# Fitting a nanobody to PTS sugar transporter subunit IIB

The site on PTS sugar transporter subunit IIB poses a mixed chemical problem. Greasy side chains on a helix and nearby loops lie beside polar side chains and exposed backbone. A binder must cover the former without stranding the latter, which need hydrogen-bond partners once water is displaced.

Target sequence: MKILVVCGNGLGSSFIVEMNVKKALGELGIEADVSHTDLATSKTEPADYYIGSQDIITNLDDGNRKIIPLVNLLNQQELKDALQKHIVTEG

Starting nanobody sequence: QVQLQESGGGLVQAGGSLRLSCAASGSTSIIEVRGWYRQAPGKQRELVAVIWDDLIRYADSVKGRFTISRDNAKNTVYLQMDSLRPEDTAVYYCNAERVNYGPAQYWGQGTQVTVSS

A model of the two together, with the target as the first chain:
């Protein structure tokens, strides 16, 4: 399973969000490959899930991608809840 | 607009130390993420360190030697570089990001760090 962290800039902010996603997956016992990229690259990079802020990740919602929108990228409980909902419950 | 100005670069002997500073001015309230990147000649720019609130990450190549810190009252971030090696020679750029509400990035002009053997 591949999860792609998408930030508009594809810079250090993506690195931090990726770290938090890996931590949340570990706490939920979910195995996945996590990487990060900018929005432009994400449009051509295949992944099982695309995670990011609402204002960024909705640009990838074309009916063919599974998106996980977040309101607060630093909120660990929100992140765990979103992963549980989209990967475990709906997945 | 946000302007970033680096200072503190220079020539140093291997094993020595330097402290880089990056002062931000302008509309700084929109900045959420601060970071340091470096680019050696002929290489791609690479992340050195990033800070977002209390969260800090370093490149593996600098862990234990470099420390990023922030003074919010001065809108300044620092990079303390200890145990410098010749492979740390590069132009160091500070960076600031707005992540939400139309992402934006801002870069300083860069400061040269040269580590001689």
């Amino acid at each position: 399973m591949k999860i792609l962290v998408v930030c508009g800039n594809g810079l250090g902010s993506s690195f931090i969000v990726e770290m938090n996603v890996k931590k949340a997956l570990g706490e939920l016992g979910i195995e996945a490959d996590v990487s990060h990229t900018d929005l432009a690259t994400s449009k051509t990079e295949p992944a099982d899930y695309y995670i990011g802020s609402q204002d960024i990740i909705t640009n990838l919602d074309d009916g063919n991608r599974k998106i996980i929108p977040l309101v607060n990228l630093l909120n660990q409980q929100e992140l765990k809840d979103a992963l549980q909902k989209h990967i475990v419950t709906e997945g | 607009q946000v302007q970033l100005q680096e200072s503190g670069g220079g020539l140093v002997q291997a094993g020595g130390s330097l402290r880089l500073s990056c002062a931000a001015s302008g509309s700084t309230s929109i900045i959420e993420v601060r970071g340091w990147y470096r680019q050696a000649p002929g290489k791609q720019r690479e992340l050195v360190a990033v800070i977002w609130d209390d969260l800090i990450r370093y490149a593996d190549s600098v862990k234990g030697r470099f420390t990023i810190s922030r003074d919010n009252a001065k809108n300044t971030v620092y990079l303390q570089m200890d145990s410098l090696r010749p492979e740390d020679t590069a132009v160091y750029y500070c960076n600031a990001e707005r992540v939400n509400y139309g992402p934006a990035q801002y870069w300083g002009q860069g400061t040269q760090v040269t580590v001689s053997s």

All structures and binding effects here are predictions, not measurements, and may be mistaken. Numbering runs sequentially along each chain rather than by an antibody scheme. Each round makes replacements in the binder and compares the result with the incumbent, the best design so far.

## Round 1: R57K and E97A

Binder Arg57, in CDR2, rests against target Phe15. Glu97, in CDR3, hydrogen-bonds to target Asn9, Ser13 and the backbone of Gly12 and Ser13, and touches Leu11. What is the verdict on this pair?

Prediction: detrimental. No reliable pose emerges. Alanine cannot make glutamate's side-chain hydrogen bonds, a likely cause, although Lys57 may contribute.

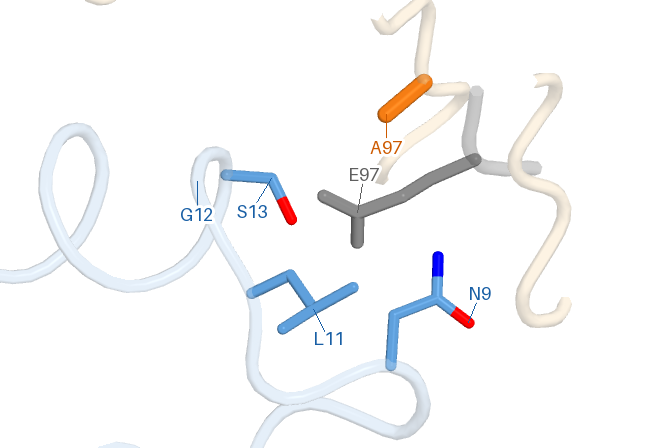
E97A near target Asn9, Leu11, Gly12 and Ser13, with the old side chain gray, the new one orange and target residues blue. Each close-up shows one of several predicted models, with close polar atoms joined by dashes; the text counts only contacts that most of the models share.

## Round 2: W52L and E97Y

Binder Trp52, in CDR2, spans target Ser13, Ile16, Val17, Leu73 and Leu74, while Glu97 holds its polar network. Will these replacements let the modelled binder engage more strongly?

Prediction: no, less strongly. The binder's placement becomes uncertain. Tyrosine may be too bulky for glutamate's niche, but its effect cannot be separated from leucine's.

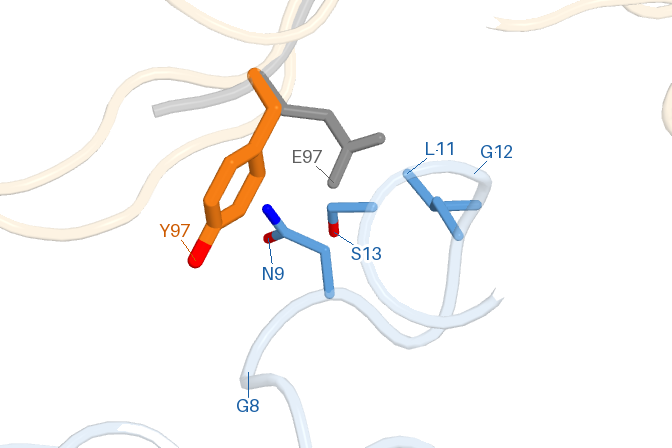
E97Y overlaid on the incumbent's pose, near target Asn9, Leu11, Gly12 and Ser13.

## Round 3: Y101G

Binder Tyr101, in CDR3, hydrogen-bonds to target Asp55 through its backbone. Is Y101G a computed gain-of-affinity replacement?

Prediction: no, affinity is about unchanged. Glycine keeps the backbone bond, suggesting that the ring adds little here. The incumbent stays.

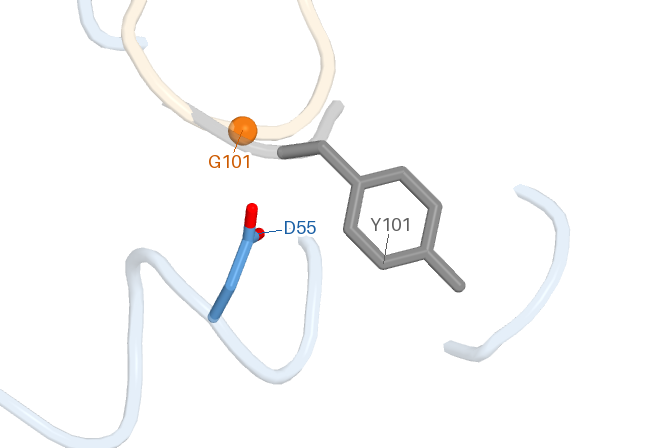
Y101G beside target Asp55.

## Round 4: R57K, E97W and P103Q

Binder Arg57 meets target Phe15, Glu97 bonds to Asn9 and Ser13, and CDR3's Pro103 sits against Gly8 and Ile56. What is the verdict on this trio?

Prediction: detrimental. The complex has no dependable arrangement. Tryptophan may crowd the polar niche and glutamine may loosen the loop, but neither is tested alone.

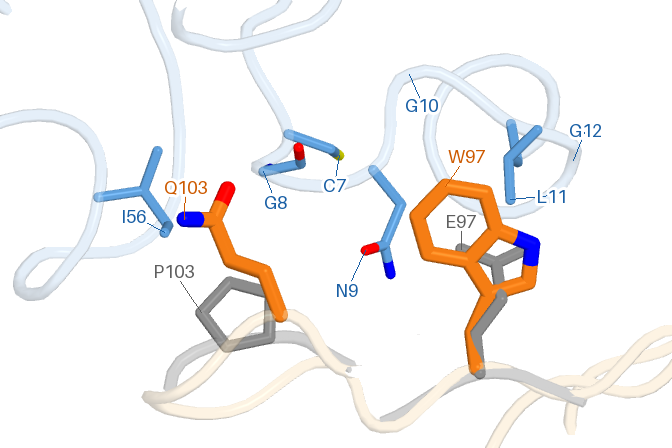
E97W and P103Q overlaid on the incumbent's pose, near target Gly8, Asn9, Leu11 and Ile56.

## Round 5: V33T and G102Y

Binder Val33, in CDR1, touches target Ser13, and CDR3's Gly102 grazes Asp55. Will this pair strengthen the predicted engagement?

Prediction: no, it stays about as strong. Threonine, shaped much like valine, keeps the Ser13 contact, while Tyr102 finds no lasting partner. Binder Val99, Asn100 and Tyr101 gain contacts with target Ser13, Ser53 and Asp55 respectively, without displacing the incumbent.

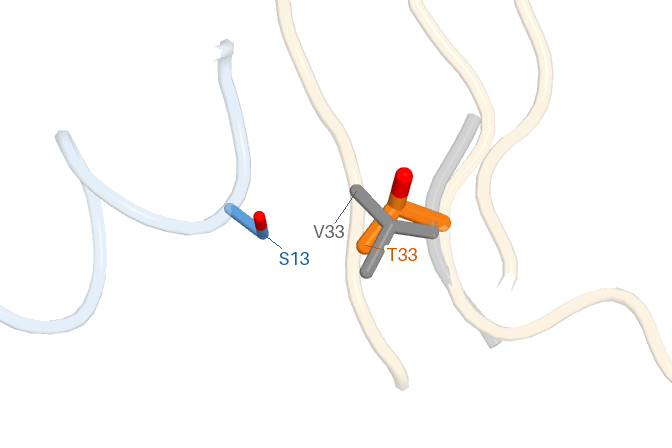
V33T beside target Ser13.

## Round 6: W52Y, R57W and E97Y

Binder Trp52 covers the patch around target Ile16 and Leu73, Arg57 meets Phe15, and Glu97 bonds to Asn9 and Ser13. Is this aromatic trio a computed affinity gain?

Prediction: no, it reduces affinity. No convincing pose appears. Losing Glu97 is again a suspect, with two other changes clouding the picture.

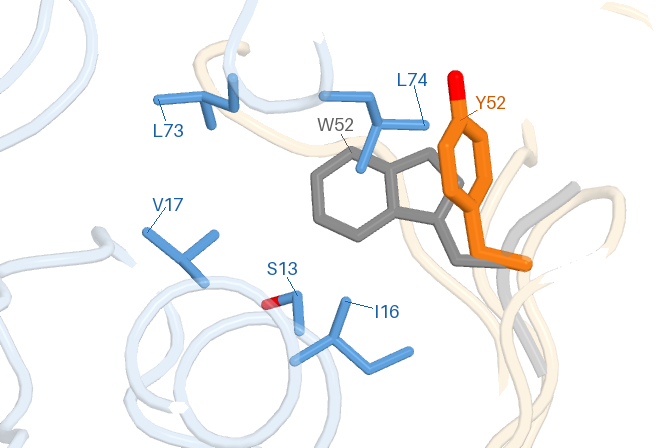
W52Y overlaid on the incumbent's pose, near target Ser13, Ile16, Val17, Leu73 and Leu74.

## Round 7: V33N, N95E and E97S

Binder Val33 and Glu97 both meet target Ser13, and CDR3's Asn95 brushes Leu11. What is the verdict on these polar replacements?

Prediction: detrimental. The binding mode is unresolved. Serine is probably too short to reach glutamate's partners, and a carboxylate at 95 evidently does not rescue this combination.

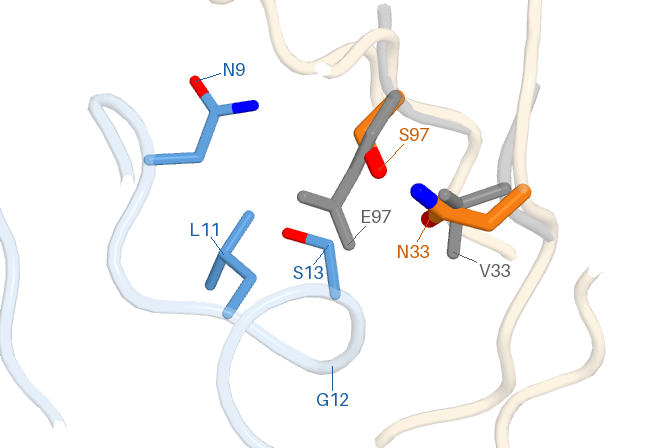
E97S and V33N overlaid on the incumbent's pose, near target Asn9, Leu11, Gly12 and Ser13.

## Round 8: V33I and I51V

Binder Val33 lies against target Ser13, and CDR2's Ile51 only skims Ile16. Will these conservative replacements let the modelled binder engage more strongly?

Prediction: no, far less strongly. No trustworthy pose remains. Position 33 may accommodate threonine but not the larger isoleucine, or Val51 may support CDR2 poorly. The contacts cannot decide.

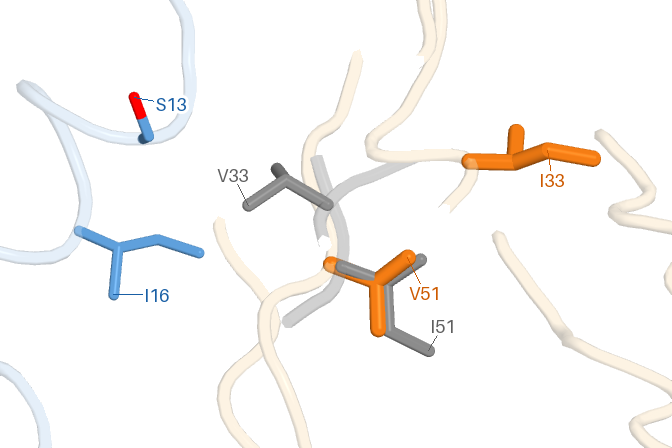
V33I and I51V overlaid on the incumbent's pose, near target Ser13 and Ile16.

## Round 9: W52I, E97F and V99N

Binder Trp52 covers the hydrophobic patch, Glu97 bonds to target Asn9 and Ser13, and CDR3's Val99 lightly touches Ser13 and Leu73. Is this set a predicted affinity gain?

Prediction: no, it sharply reduces affinity. The binder cannot be placed with confidence. Phenylalanine removes hydrogen bonding while asparagine brings polarity near a leucine, and either could hurt, as could Ile52.

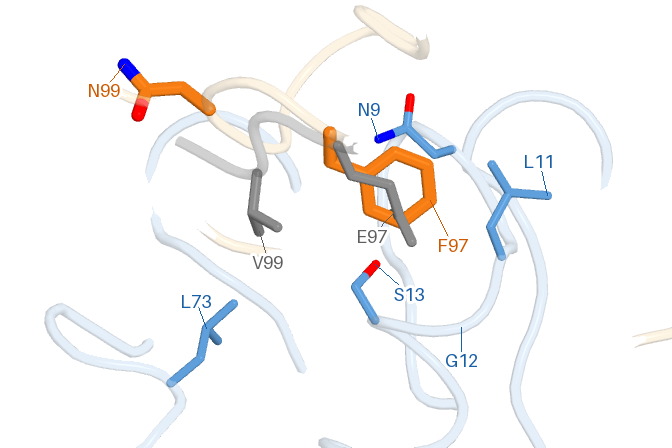
E97F and V99N overlaid on the incumbent's pose, near target Asn9, Leu11, Ser13 and Leu73.

## Round 10: N95L and P103L

Binder Asn95 brushes target Leu11, and Pro103 fits against Gly8 and Ile56. What is the verdict on two leucines?

Prediction: detrimental. The pose is uncertain even with Glu97 intact. Proline's compact ring may matter for shaping CDR3, though Leu95 could also be responsible.

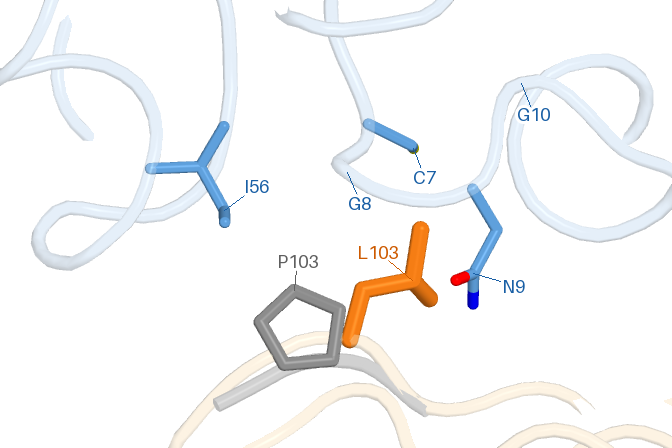
P103L overlaid on the incumbent's pose, near target Gly8, Asn9 and Ile56.

## Round 11: W52G

Binder Trp52 contacts target Ser13, Ile16, Val17, Leu73 and Leu74. Will removing its side chain let the modelled binder engage more strongly?

Prediction: yes, more strongly, and W52G enters the incumbent. Glycine scarcely reaches target Ile16, but its neighbors rearrange. Binder Glu32 and Val99 take over from Asp53 on target Leu74, and binder Leu55 trades target Ile16 for Asn20.

The tryptophan may have been propping the surfaces apart, or glycine may let CDR2 bend more comfortably. A residue with many contacts is not necessarily the best fit.

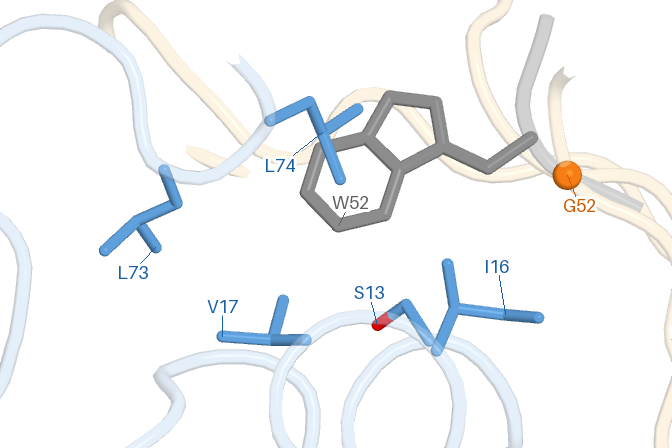
W52G near target Ser13, Ile16, Val17, Leu73 and Leu74.

## Round 12: E32D and V99I

Binder Glu32, in CDR1, now leans on target Leu74, and Val99 contacts Leu73 and Leu74. Is this pair a computed affinity gain?

Prediction: yes, affinity improves, and both replacements are carried forward. Ile99 holds both leucines, while the shorter Asp32 mostly withdraws. Binder Asp53 and Leu55 regain target Leu74 and Ile16, and Gly102's backbone bonds to target Asp55. More hydrocarbon and less charge beside the leucines could explain the gain, though neither change is isolated.

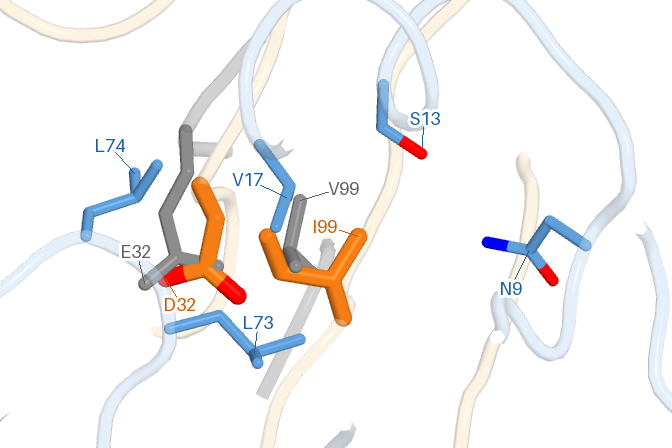
V99I and E32D near target Ser13, Val17, Leu73 and Leu74.

## Round 13: D53E and R57K

In CDR2, binder Asp53 touches target Leu74 and Arg57 touches Phe15. What is the verdict on these charge-preserving replacements?

Prediction: neutral, so the incumbent stands. Both contacts survive, and Lys57 also reaches target Met19. These positions probably pack through their carbon stems, and lysine now looks a less likely culprit in rounds 1 and 4.

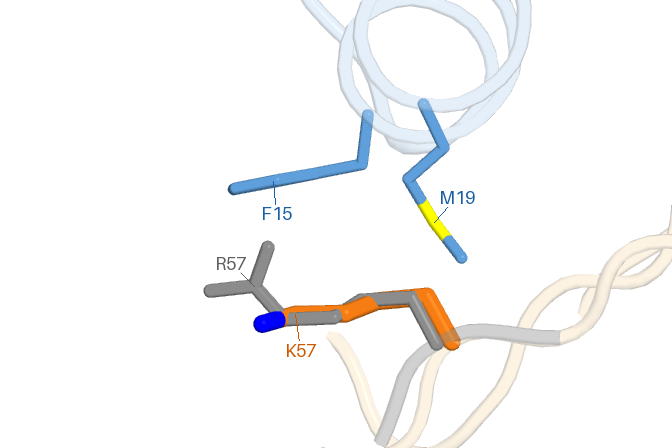
R57K beside target Phe15 and Met19.

## Round 14: D32M and E97Q

Binder Asp32 grazes target Leu74. Glu97 bonds to Asn9, Ser13 and the Ser13 backbone, and touches Leu11. Will this pair strengthen the predicted engagement?

Prediction: no, it becomes far weaker. Met32 settles against Leu74. Gln97 keeps the bonds to Asn9 and Ser13's side chain but loses the backbone bond, and binder Trp107 leaves target Leu11. A carboxylate probably suits the backbone NH groups near the helix's start better than a neutral amide, although methionine may share the blame.

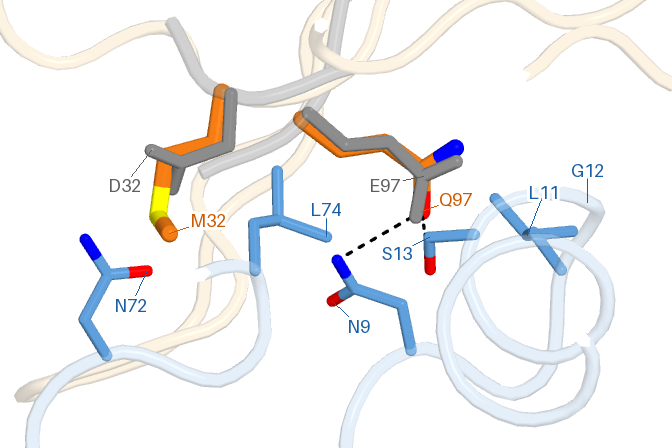
E97Q and D32M near target Asn9, Leu11, Ser13 and Leu74.

## Round 15: R34M, D53E and G102P

Binder Arg34, in CDR1, has no stable target partner. Asp53 touches target Leu74, and Gly102's backbone bonds to Asp55. Is this trio a computed affinity gain?

Prediction: no, it reduces affinity. None of the new residues holds a steady contact, and binder Tyr37 loses its packing with target Leu11. Gains by binder Asp32, Ile99 and Tyr101 do not compensate. Proline lacks a backbone NH, which may explain the missing Asp55 bond.

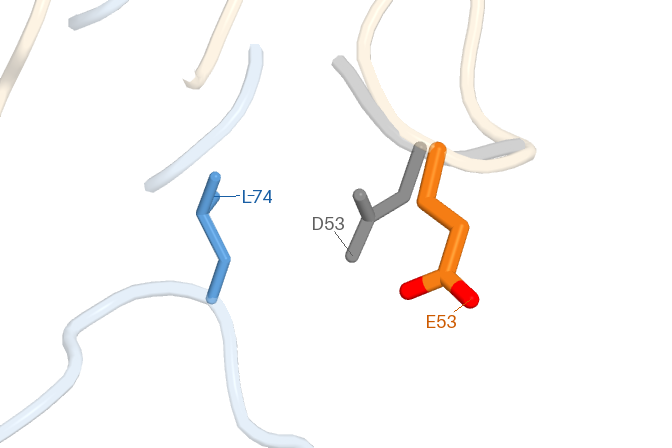
D53E beside target Leu74.

## Round 16: I99N

Binder Ile99 nestles against target Leu73 and Leu74. What is the verdict on I99N?

Prediction: strongly detrimental. This one change leaves no credible pose. Asparagine is similar in size but polar, and leucine side chains offer it no hydrogen bonds, so hydrophobic packing here appears central.

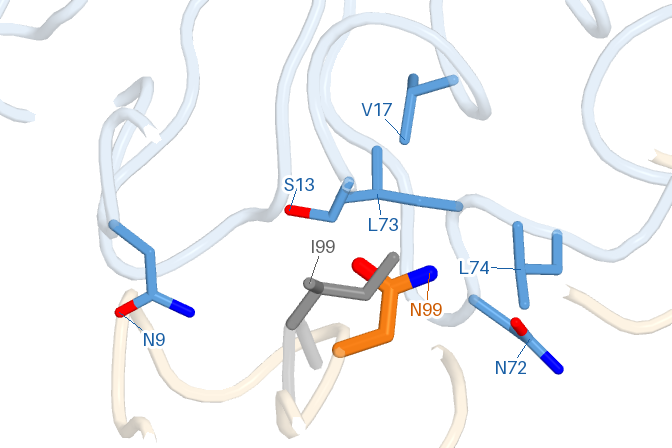
I99N overlaid on the incumbent's pose, near target Ser13, Val17, Leu73 and Leu74.

## Round 17: G102P

Binder Gly102 hydrogen-bonds through its backbone to target Asp55. Will proline alone let the modelled binder engage more strongly?

Prediction: no, less strongly. The bond disappears, binder Pro103 leaves target Ile56, and Asp53 leaves Leu74. Binder Tyr101 gains packing on target Asp55, and Ile99 on Ser13. With these neighbors, proline seems to push CDR3 into a poorer shape.

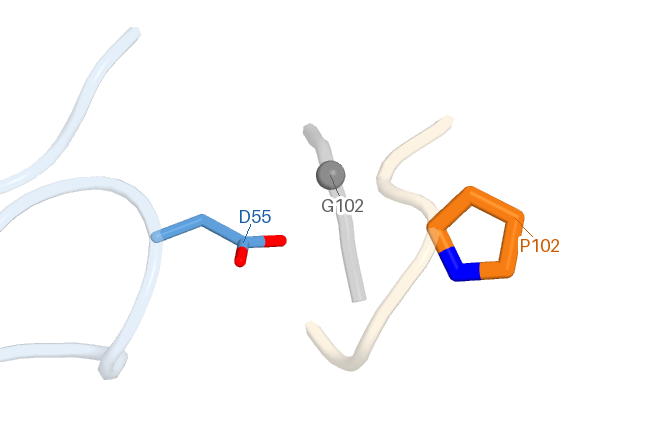
G102P beside target Asp55.

## Round 18: D53E, Y101G and G102P

Binder Asp53 touches target Leu74, Tyr101 now rests on Val71, and Gly102 bonds to Asp55. Is this combination a computed affinity gain?

Prediction: yes, affinity improves, and all three join the incumbent. Glu53 keeps Leu74, Gly101 skims target Ser53 and Asp55, and Pro102 lies against Asp55. Binder Ile99 adds target Ser13.

Y101G was neutral in the starting design and G102P alone was harmful, so context matters. Flexible glycine may let the loop accommodate the rigid proline beside it, though Glu53 may contribute too.

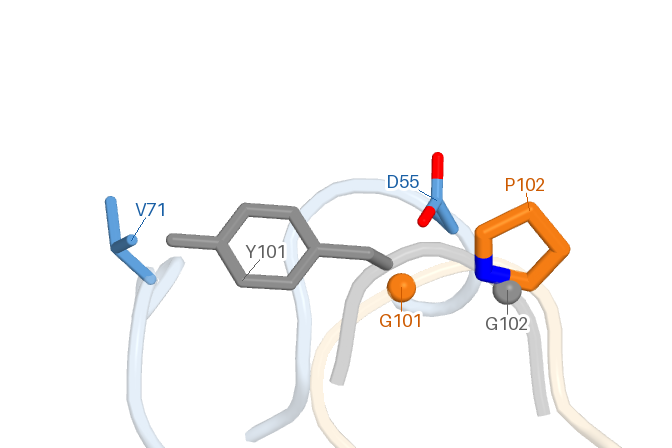
Y101G and G102P near target Asp55 and Val71.

## Round 19: G52F and L55P

Binder Gly52 grazes target Ile16 and Leu74, while CDR2's Leu55 covers Ile16, Met19 and Asn20. What is the verdict on this pair?

Prediction: strongly detrimental. Phe52 reaches target Leu74 and binder Val33 gains Ile16, but Pro55 has no lasting contact. Binder Glu53 and Pro102 also lose their partners. Renewed crowding at 52 and lost helix coverage at 55 are both plausible causes.

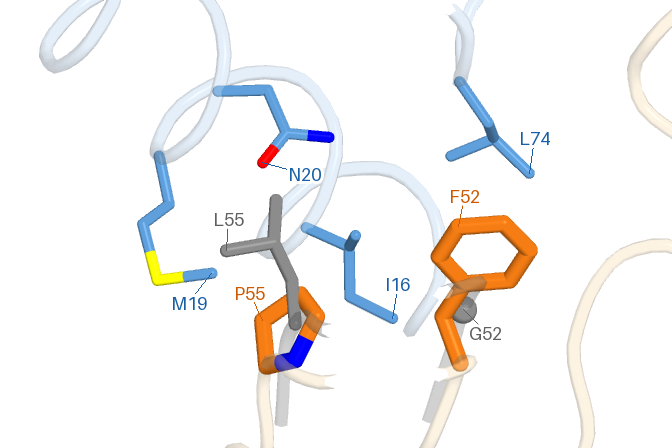
L55P and G52F near target Ile16, Met19, Asn20 and Leu74.

## What this target wants

The best design comes from round 18 and carries E32D, W52G, D53E, V99I, Y101G and G102P. It is predicted to be far better than the start, with a confidently modelled interface.

Final nanobody sequence: QVQLQESGGGLVQAGGSLRLSCAASGSTSIIDVRGWYRQAPGKQRELVAVIGEDLIRYADSVKGRFTISRDNAKNTVYLQMDSLRPEDTAVYYCNAERINGPPAQYWGQGTQVTVSS

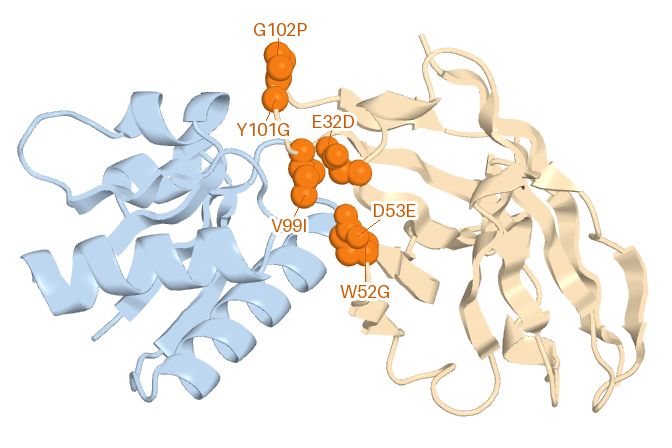
The final complex, with the target pale blue, the binder pale orange and side chains that differ from the start as orange spheres.

The predictions favor a polar anchor surrounded by hydrophobic packing. Binder Glu97 bonds to target Asn9 and Ser13, and every variant replacing it fares worse, although it is never changed alone. The backbones of binder Arg98 and Ala104 also hold target Asn9, while Asn100 bonds to Asn72 and the Leu73 backbone.

Around this anchor, they favor a branched hydrophobic residue at binder position 99 for target Leu73 and Leu74. Binder Leu47, Val50, Leu55 and Arg57 cover the helix face bearing Phe15, Ile16 and Met19, while Tyr37, Gln105 and Trp107 surround target Leu11. Glycine is preferred at binder 52, a valine-sized residue at 33, and Gly101–Pro102–Pro103 beside target Asp55 and Ile56.

The changes to avoid, by these predictions, are losing the carboxylate at 97, making 99 polar, restoring an aromatic at 52 while stripping Leu55, and placing proline at 102 while Tyr101 remains.